# Side-chain swaps in a minibinder against calpastatin

The target is calpastatin, or possibly a single domain of it.

Target sequence: MTDDPWNLHRFVEAQEPVIDDVKAELRAGRKRTHWLWYVFPQMEGLGRSQMAQRYAISSQEEAAAYLAHPTLGPRLRECTAIVNAVEGRSANEIFGSPDDLKFRSSMTLFDAVADDSTPFGTALERYYDGEPDPKTLERLGES

Starting minibinder, 64 residues: QLKEYLLPALFEFEDYYFIVKGKTSEDILKNGVDKKAFEEFKKKNPYFSNISYDDFVKFVKSQQ

Computed backbone of the complex, before any changes:
Amino acid sequence: MTDDPWNLHRFVEAQEPVIDDVKAELRAGRKRTHWLWYVFPQMEGLGRSQMAQRYAISSQEEAAAYLAHPTLGPRLRECTAIVNAVEGRSANEIFGSPDDLKFRSSMTLFDAVADDSTPFGTALERYYDGEPDPKTLERLGES
Amino acid sequence: QLKEYLLPALFEFEDYYFIVKGKTSEDILKNGVDKKAFEEFKKKNPYFSNISYDDFVKFVKSQQ
């Protein structure tokens, strides 16, 4: 029996068929297909679509478990590092709207819960002037 | 296929509508798709630029 109380497997399943395409799009500095919900997840309550709800992070504890996950944690760090290496583009130019705001929320979440918050803090500095998402911080304060 | 573009467009628009405009998916169901908001959304998401408002509205109704 796997010890997956948050069903983090839902992220693994969603990412498996597309992760190479995800990395290629990020390296090119332009998101072209639709994977933000489960590659850079955000706190519950910040999106209203079926996808935003399915892949919402429910708590600080789930976010910490996500980072500790042997597949998901390293993958999130790698994908974030690829974004941080993009030159000459804003977050809006890379992700579009609202995905640029979802990315900010995701980086705020993982910056706040990670023991080593690099590369998440770097993304906030590089793309958002070091300004975290206040809605994410508010929801973390409630958990 | 057009359907392959329309479902992602709906989910991204619903999130755009909530995150950027402060409106809900229930507002879409009750009041229909705000044309100005949809056109603004498309300007910020070139991947969806070829989806007409009329086609999007028809698709949204088909999902209800």

The site spans helices and loops of the target. It takes in the stretch from Lys31 to Trp37, rich in basic and aromatic side chains, the segment from Gly45 to Ala52, and a patch between Asn92 and Lys102.

All structures and binding effects described here are computed, and none has been tested by experiment. Each step is made on, and compared with, the best design so far, called the reference.

## Step 1: E12M

E12M, in the binder's first helix, leaves the ranking about level. Glu12 forms salt bridges with target Lys31 and Lys102 and rests against Trp37, but also lies near the like charge of Asp99. Methionine gives up the charge and packs against target His34 and Trp37, so gains and losses may cancel. The starting design remains the reference.

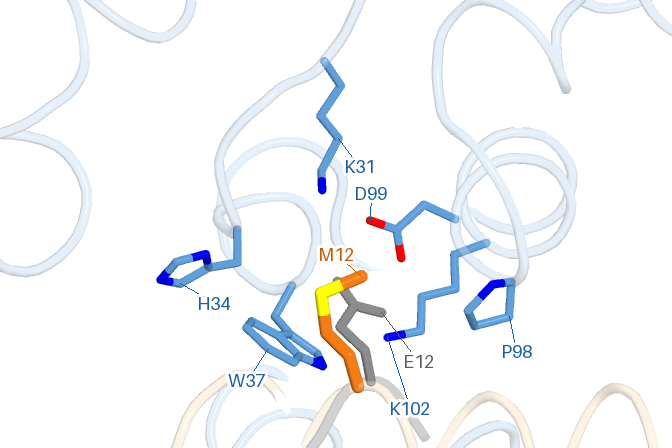
E12M with target Lys31, His34, Trp37, Asp99 and Lys102, showing the old side chain in gray, the new one in orange and target residues in blue. Throughout, dashed lines are the polar contacts of just the one model drawn; the text counts only contacts that most of the models share.

## Step 2: F41I and K44Q

With F41I and K44Q in the third helix, the design ranks lower. Binder Phe41 only grazes target Ser97, and isoleucine grazes Ser97 and Pro98. Gln44 keeps the lysine's packing against target Ser97 and adds a hydrogen bond to Asn92. Elsewhere, target His34 gains contact with binder Glu12 and loses it with Phe48. Neither swap can be blamed alone, and the pair is dropped.

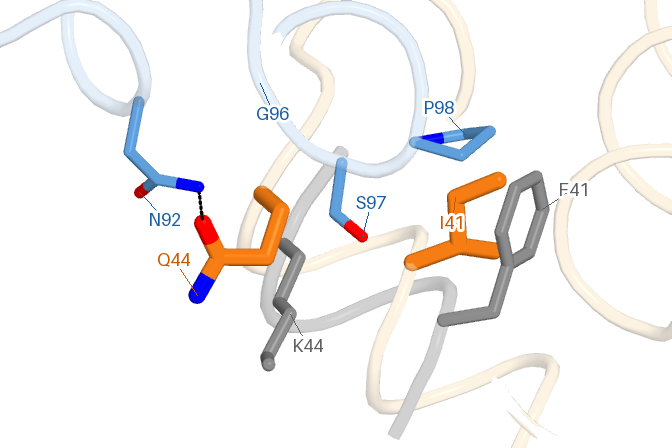
F41I and K44Q with target Asn92, Gly96, Ser97 and Pro98.

## Step 3: F11T

The F11T variant is expected to be a much weaker binder. From the first helix, Phe11 lays its ring against target Trp37, Ser49, Gln50 and Met51. Threonine is small and polar and probably cannot cover that surface, although the variant's placement is too uncertain to show new contacts. Phe11 stays.

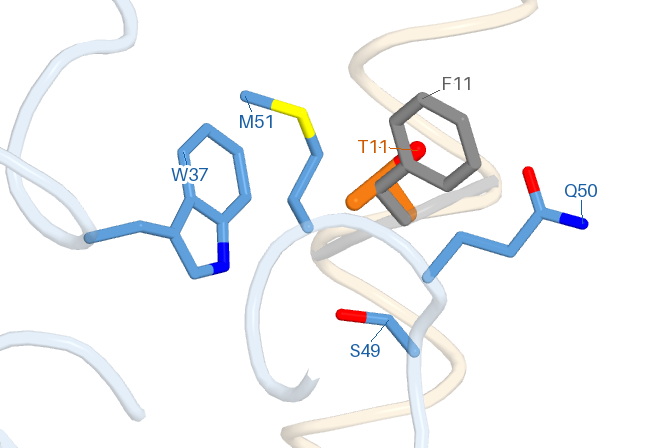
F11T with target Trp37, Ser49, Gln50 and Met51.

## Step 4: F11V

F11V scores far below the reference and is discarded. The model again finds no reliable bound arrangement. Valine is nonpolar, so hydrophobicity alone seems insufficient for the surface around target Trp37 and Met51. Like threonine, it is short and branches at the beta carbon, a shape that helices accommodate poorly.

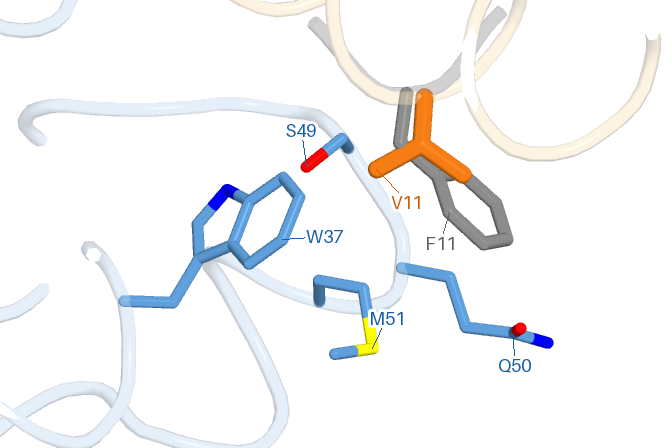
F11V beside target Trp37, Ser49, Gln50 and Met51.

## Step 5: F41Y and Y47F

The predicted effect of F41Y with Y47F is negative. In the reference, Phe41 skims target Ser97, while Tyr47, in a binder loop, leans on target Arg32 and His34. The swaps add a hydroxyl to one ring and remove it from the other. The variant cannot be placed with confidence, so contacts do not tell which change matters. Neither is kept.

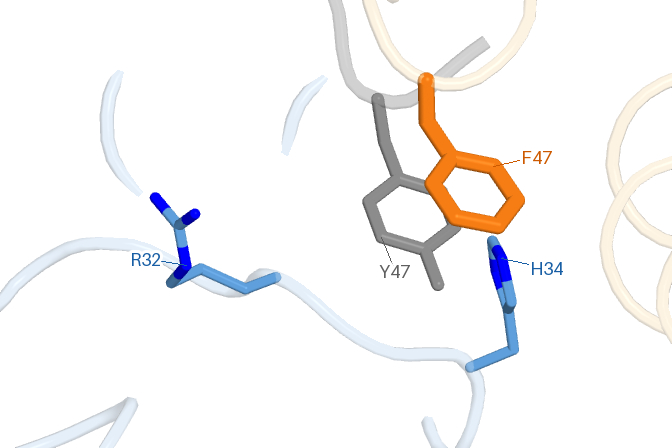
Y47F with target Arg32 and His34.

## Step 6: F18Y

F18Y, in the first helix, scores about even with the reference. Either ring lies along the target loop at Leu46, Gly47 and Arg48, and tyrosine adds a hydrogen bond to Arg48. That bond may bring little because it replaces bonds to water. The reference keeps Phe18.

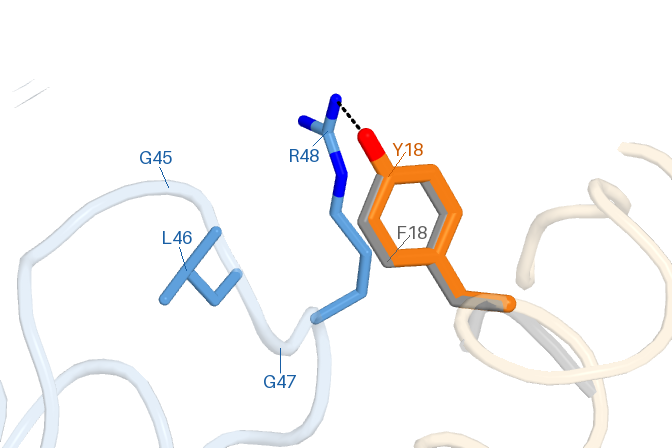
F18Y with target Gly45, Leu46, Gly47 and Arg48.

## Step 7: E12R

E12R underperforms badly in silico and is set aside. It reverses the charge of the binder residue that pairs with target Lys31 and Lys102. No dependable pose emerges, but repulsion from those lysines, perhaps along with arginine's bulk, plausibly outweighs any attraction to target Asp99.

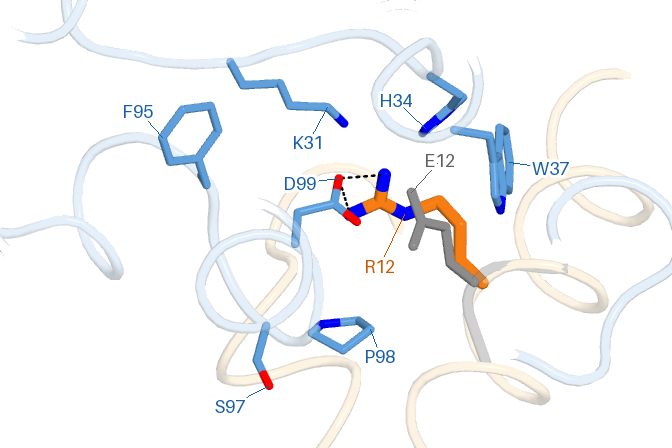
E12R with target residues including Lys31, His34, Trp37 and Asp99.

## Step 8: F11L

F11L ranks lower than the reference, though the drop is smaller than with threonine or valine. Leucine reaches the same target residues as phenylalanine: Trp37, Ser49, Gln50 and Met51. Its length and ease in a helix may preserve the arrangement, while a broad, flat ring probably fits the surface more closely. Phe11 is retained.

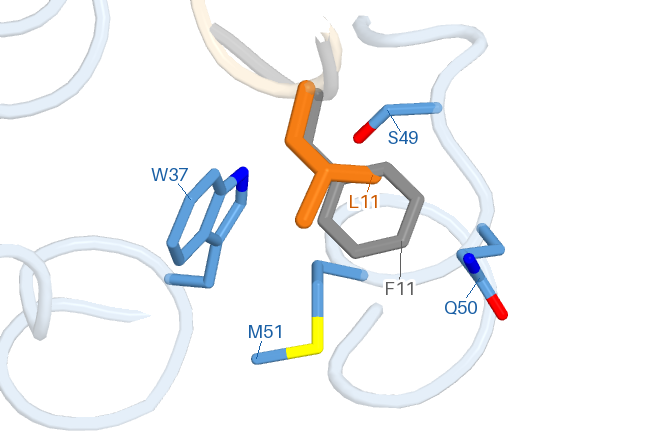
F11L among target Trp37, Ser49, Gln50 and Met51.

## Step 9: S25P and K44Q

The design carrying S25P and K44Q is expected to be a stronger binder. In the second helix, Ser25 hardly reaches target Arg48, whereas the proline ring packs against it. Gln44 again holds its contact with target Ser97 and hydrogen-bonds to Asn92.

K44Q also appears in the lower-ranking pair of step 2, which suggests that the accompanying swap matters, but neither change is tested alone. Both enter the new reference.

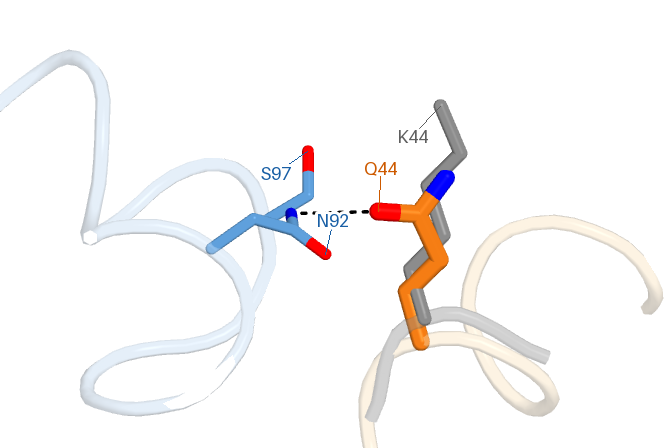
K44Q with target Asn92 and Ser97.

## Step 10: Y16L and F41T

Together, Y16L and F41T have a strongly negative predicted effect. Binder Tyr16, in the first helix, covers target Ser97 and Pro98, with Phe41 at the edge of the same patch. The variant has no trustworthy docked position. Losing both rings might strip packing from the interface or from between the binder's own helices, and their shares cannot be separated. The reference is unchanged.

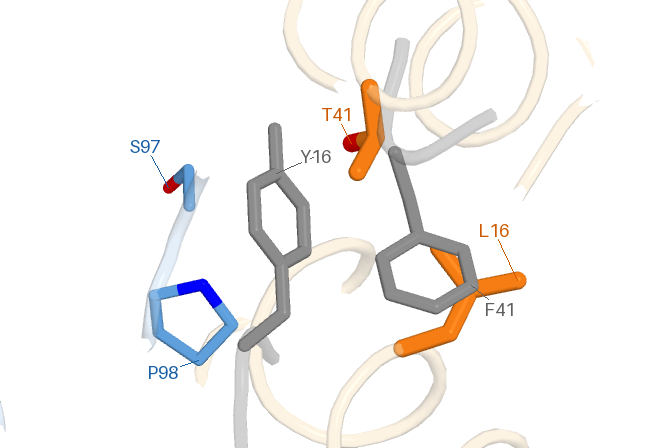
Y16L and F41T, with the variant laid onto the earlier design's pose beside target Ser97 and Pro98.

## Step 11: E12M

E12M, now made alongside Pro25 and Gln44, outperforms the reference in silico. As in step 1, methionine gives up the salt bridges to target Lys31 and Lys102, removes the like charge near Asp99, and settles against His34 and Trp37. This time binder Gln44 also gains a hydrogen bond to the backbone of target Ser97.

A flexible nonpolar side chain suits these aromatic neighbors, and the added bond may help explain why a previously neutral swap now pays. Met12 is carried forward.

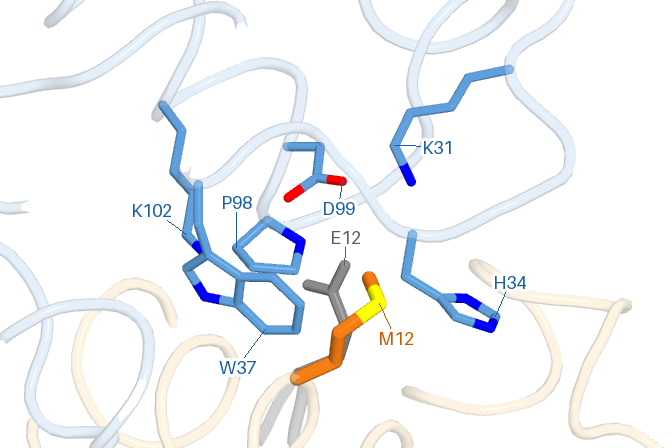
E12M amid target Lys31, His34, Trp37, Pro98, Asp99 and Lys102.

## Step 12: V20E

V20E, in the first helix, ranks far lower. Val20 makes only glancing contact with target Ser97 and Pro98, but glutamate brings a negative charge close to target Asp100. Repulsion is a likely cause, perhaps with a cost for partly burying the charge. Val20 stays.

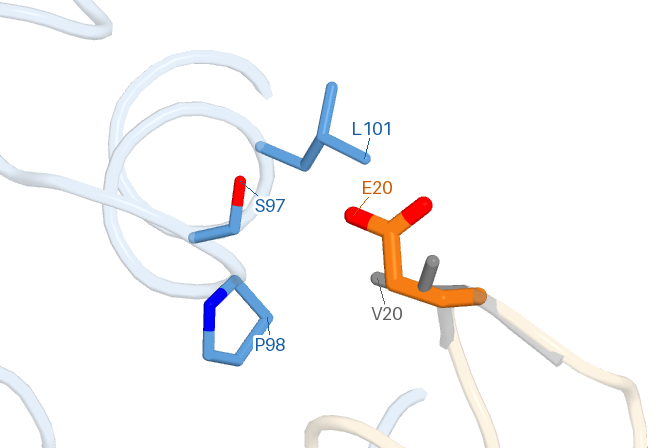
V20E with target Ser97, Pro98 and Leu101.

## Step 13: F11D and F18Y

The combination of F11D and F18Y scores below the reference and is not adopted. Binder Asp11 still touches target Trp37, Ser49 and Met51 but loses Gln50. Binder Tyr18 keeps the packing along target Leu46 to Arg48, here without the hydrogen bond. Since F18Y alone is neutral on the starting design, losing the ring at position 11 is the likelier cause.

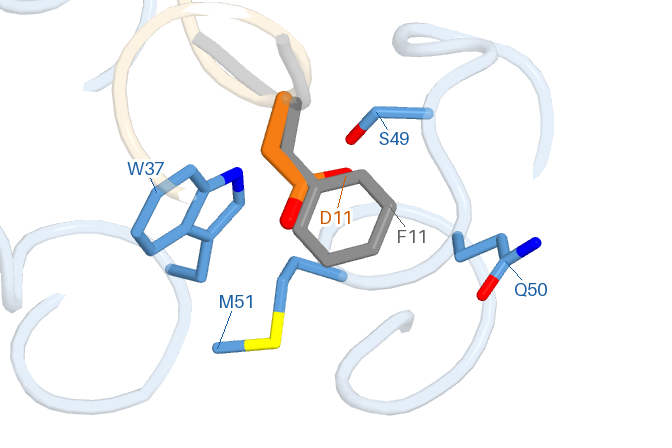
F11D with target Trp37, Ser49, Gln50 and Met51.

## Step 14: P46D

P46D is expected to give a weaker binder. Pro46, in a binder loop, has no consistent contact with the target, and aspartate gains a salt bridge to target Arg30. The contacts therefore do not explain the result. Proline's rigidity may help position the neighboring binder residues Asn45, Tyr47 and Phe48, and it remains in the reference.

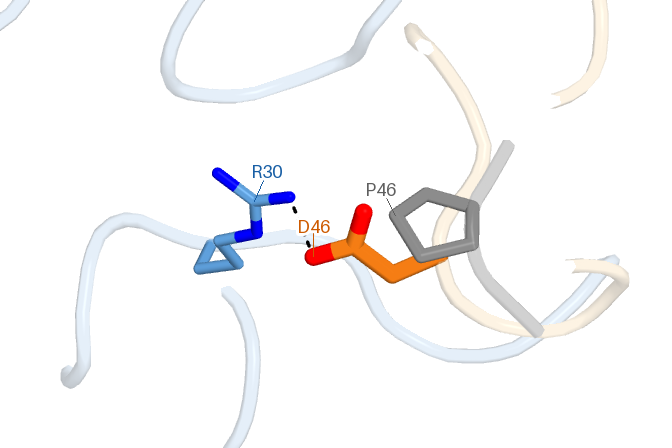
P46D with target Arg30.

## Step 15: F11D and V20Q

Paired with V20Q, F11D underperforms in silico. Binder Asp11 again loses target Gln50. Binder Gln20 merely brushes target Ser97, Pro98 and Leu101, and Gln44 picks up a further hydrogen bond to target Ser97. The missing Phe11 ring is a plausible cause, as in step 13, but the effect of V20Q alone is unknown. Both swaps are dropped.

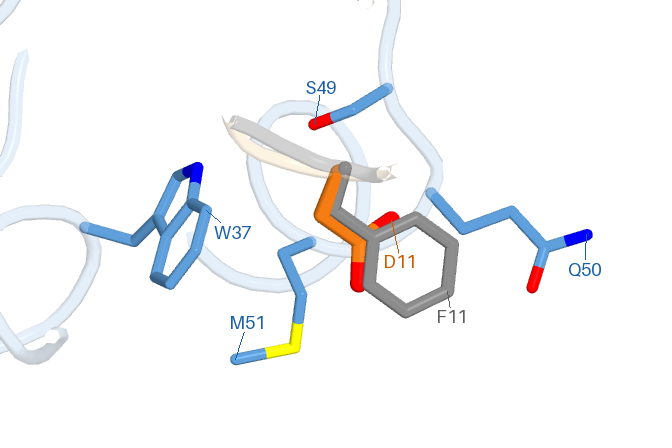
F11D next to target Trp37, Ser49, Gln50 and Met51.

## Step 16: Q44H and N45H

With Q44H and N45H, where the third helix meets a loop, the design scores far below the reference. Binder His44 still rests on target Ser97 but loses the hydrogen bonds to Asn92 and the Ser97 backbone. Binder His45 preserves the asparagine's bond to that backbone. The lost bonds point to position 44, where a ring may not match glutamine's reach, though a cost at position 45 cannot be excluded. Neither swap is kept.

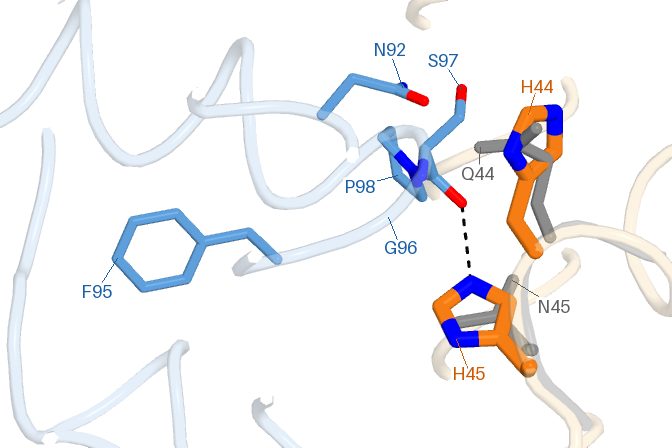
Q44H and N45H with target Asn92, Phe95, Gly96, Ser97 and Pro98.

## The design with E12M, S25P and K44Q

The best design overall is the reference from step 11, carrying E12M, S25P and K44Q. It ranks far higher than the starting design, and its interface is predicted with confidence.

Final sequence: QLKEYLLPALFMFEDYYFIVKGKTPEDILKNGVDKKAFEEFKKQNPYFSNISYDDFVKFVKSQQ

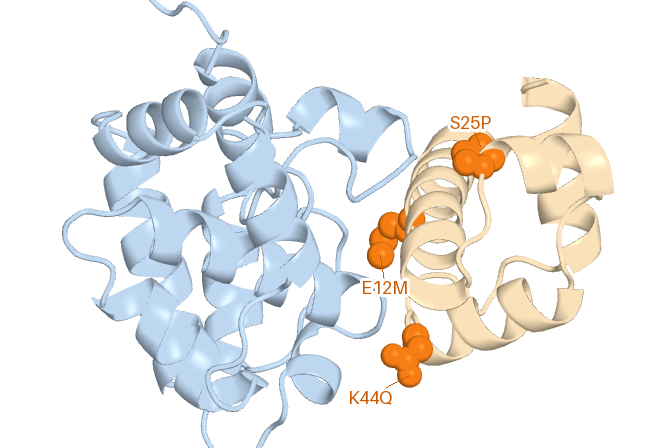
The whole final complex, with the target in pale blue, the binder in pale orange and the side chains changed by E12M, S25P and K44Q as orange spheres.

## What this target wants from a binder

The predictions favor an interface built largely on the binder's first helix. Position 11 does best with phenylalanine against target Trp37 and Ser49 to Met51. At position 12, methionine against target His34 and Trp37 is preferred once Pro25 and Gln44 are present. Position 18 accepts phenylalanine or tyrosine. Binder Asp15 hydrogen-bonds to target Trp37, Ser49 and the Arg48 backbone and pairs with Lys102, while binder Tyr16 and Ile19 cover target Pro98, although no single swap tests these roles.

Beyond that helix, the models favor Pro25 against target Arg48 together with Gln44, whose amide reaches target Asn92 and the Ser97 backbone. They also favor keeping binder Phe41 and the loop from Asn45 to Phe48, including its proline.

The changes to avoid, by these predictions, are smaller side chains at position 11, especially beta-branched ones, arginine at 12, glutamate at 20, the joint loss of the rings at 16 and 41, and paired histidines at 44 and 45. An added hydrogen bond or salt bridge is not enough by itself to predict a stronger binder.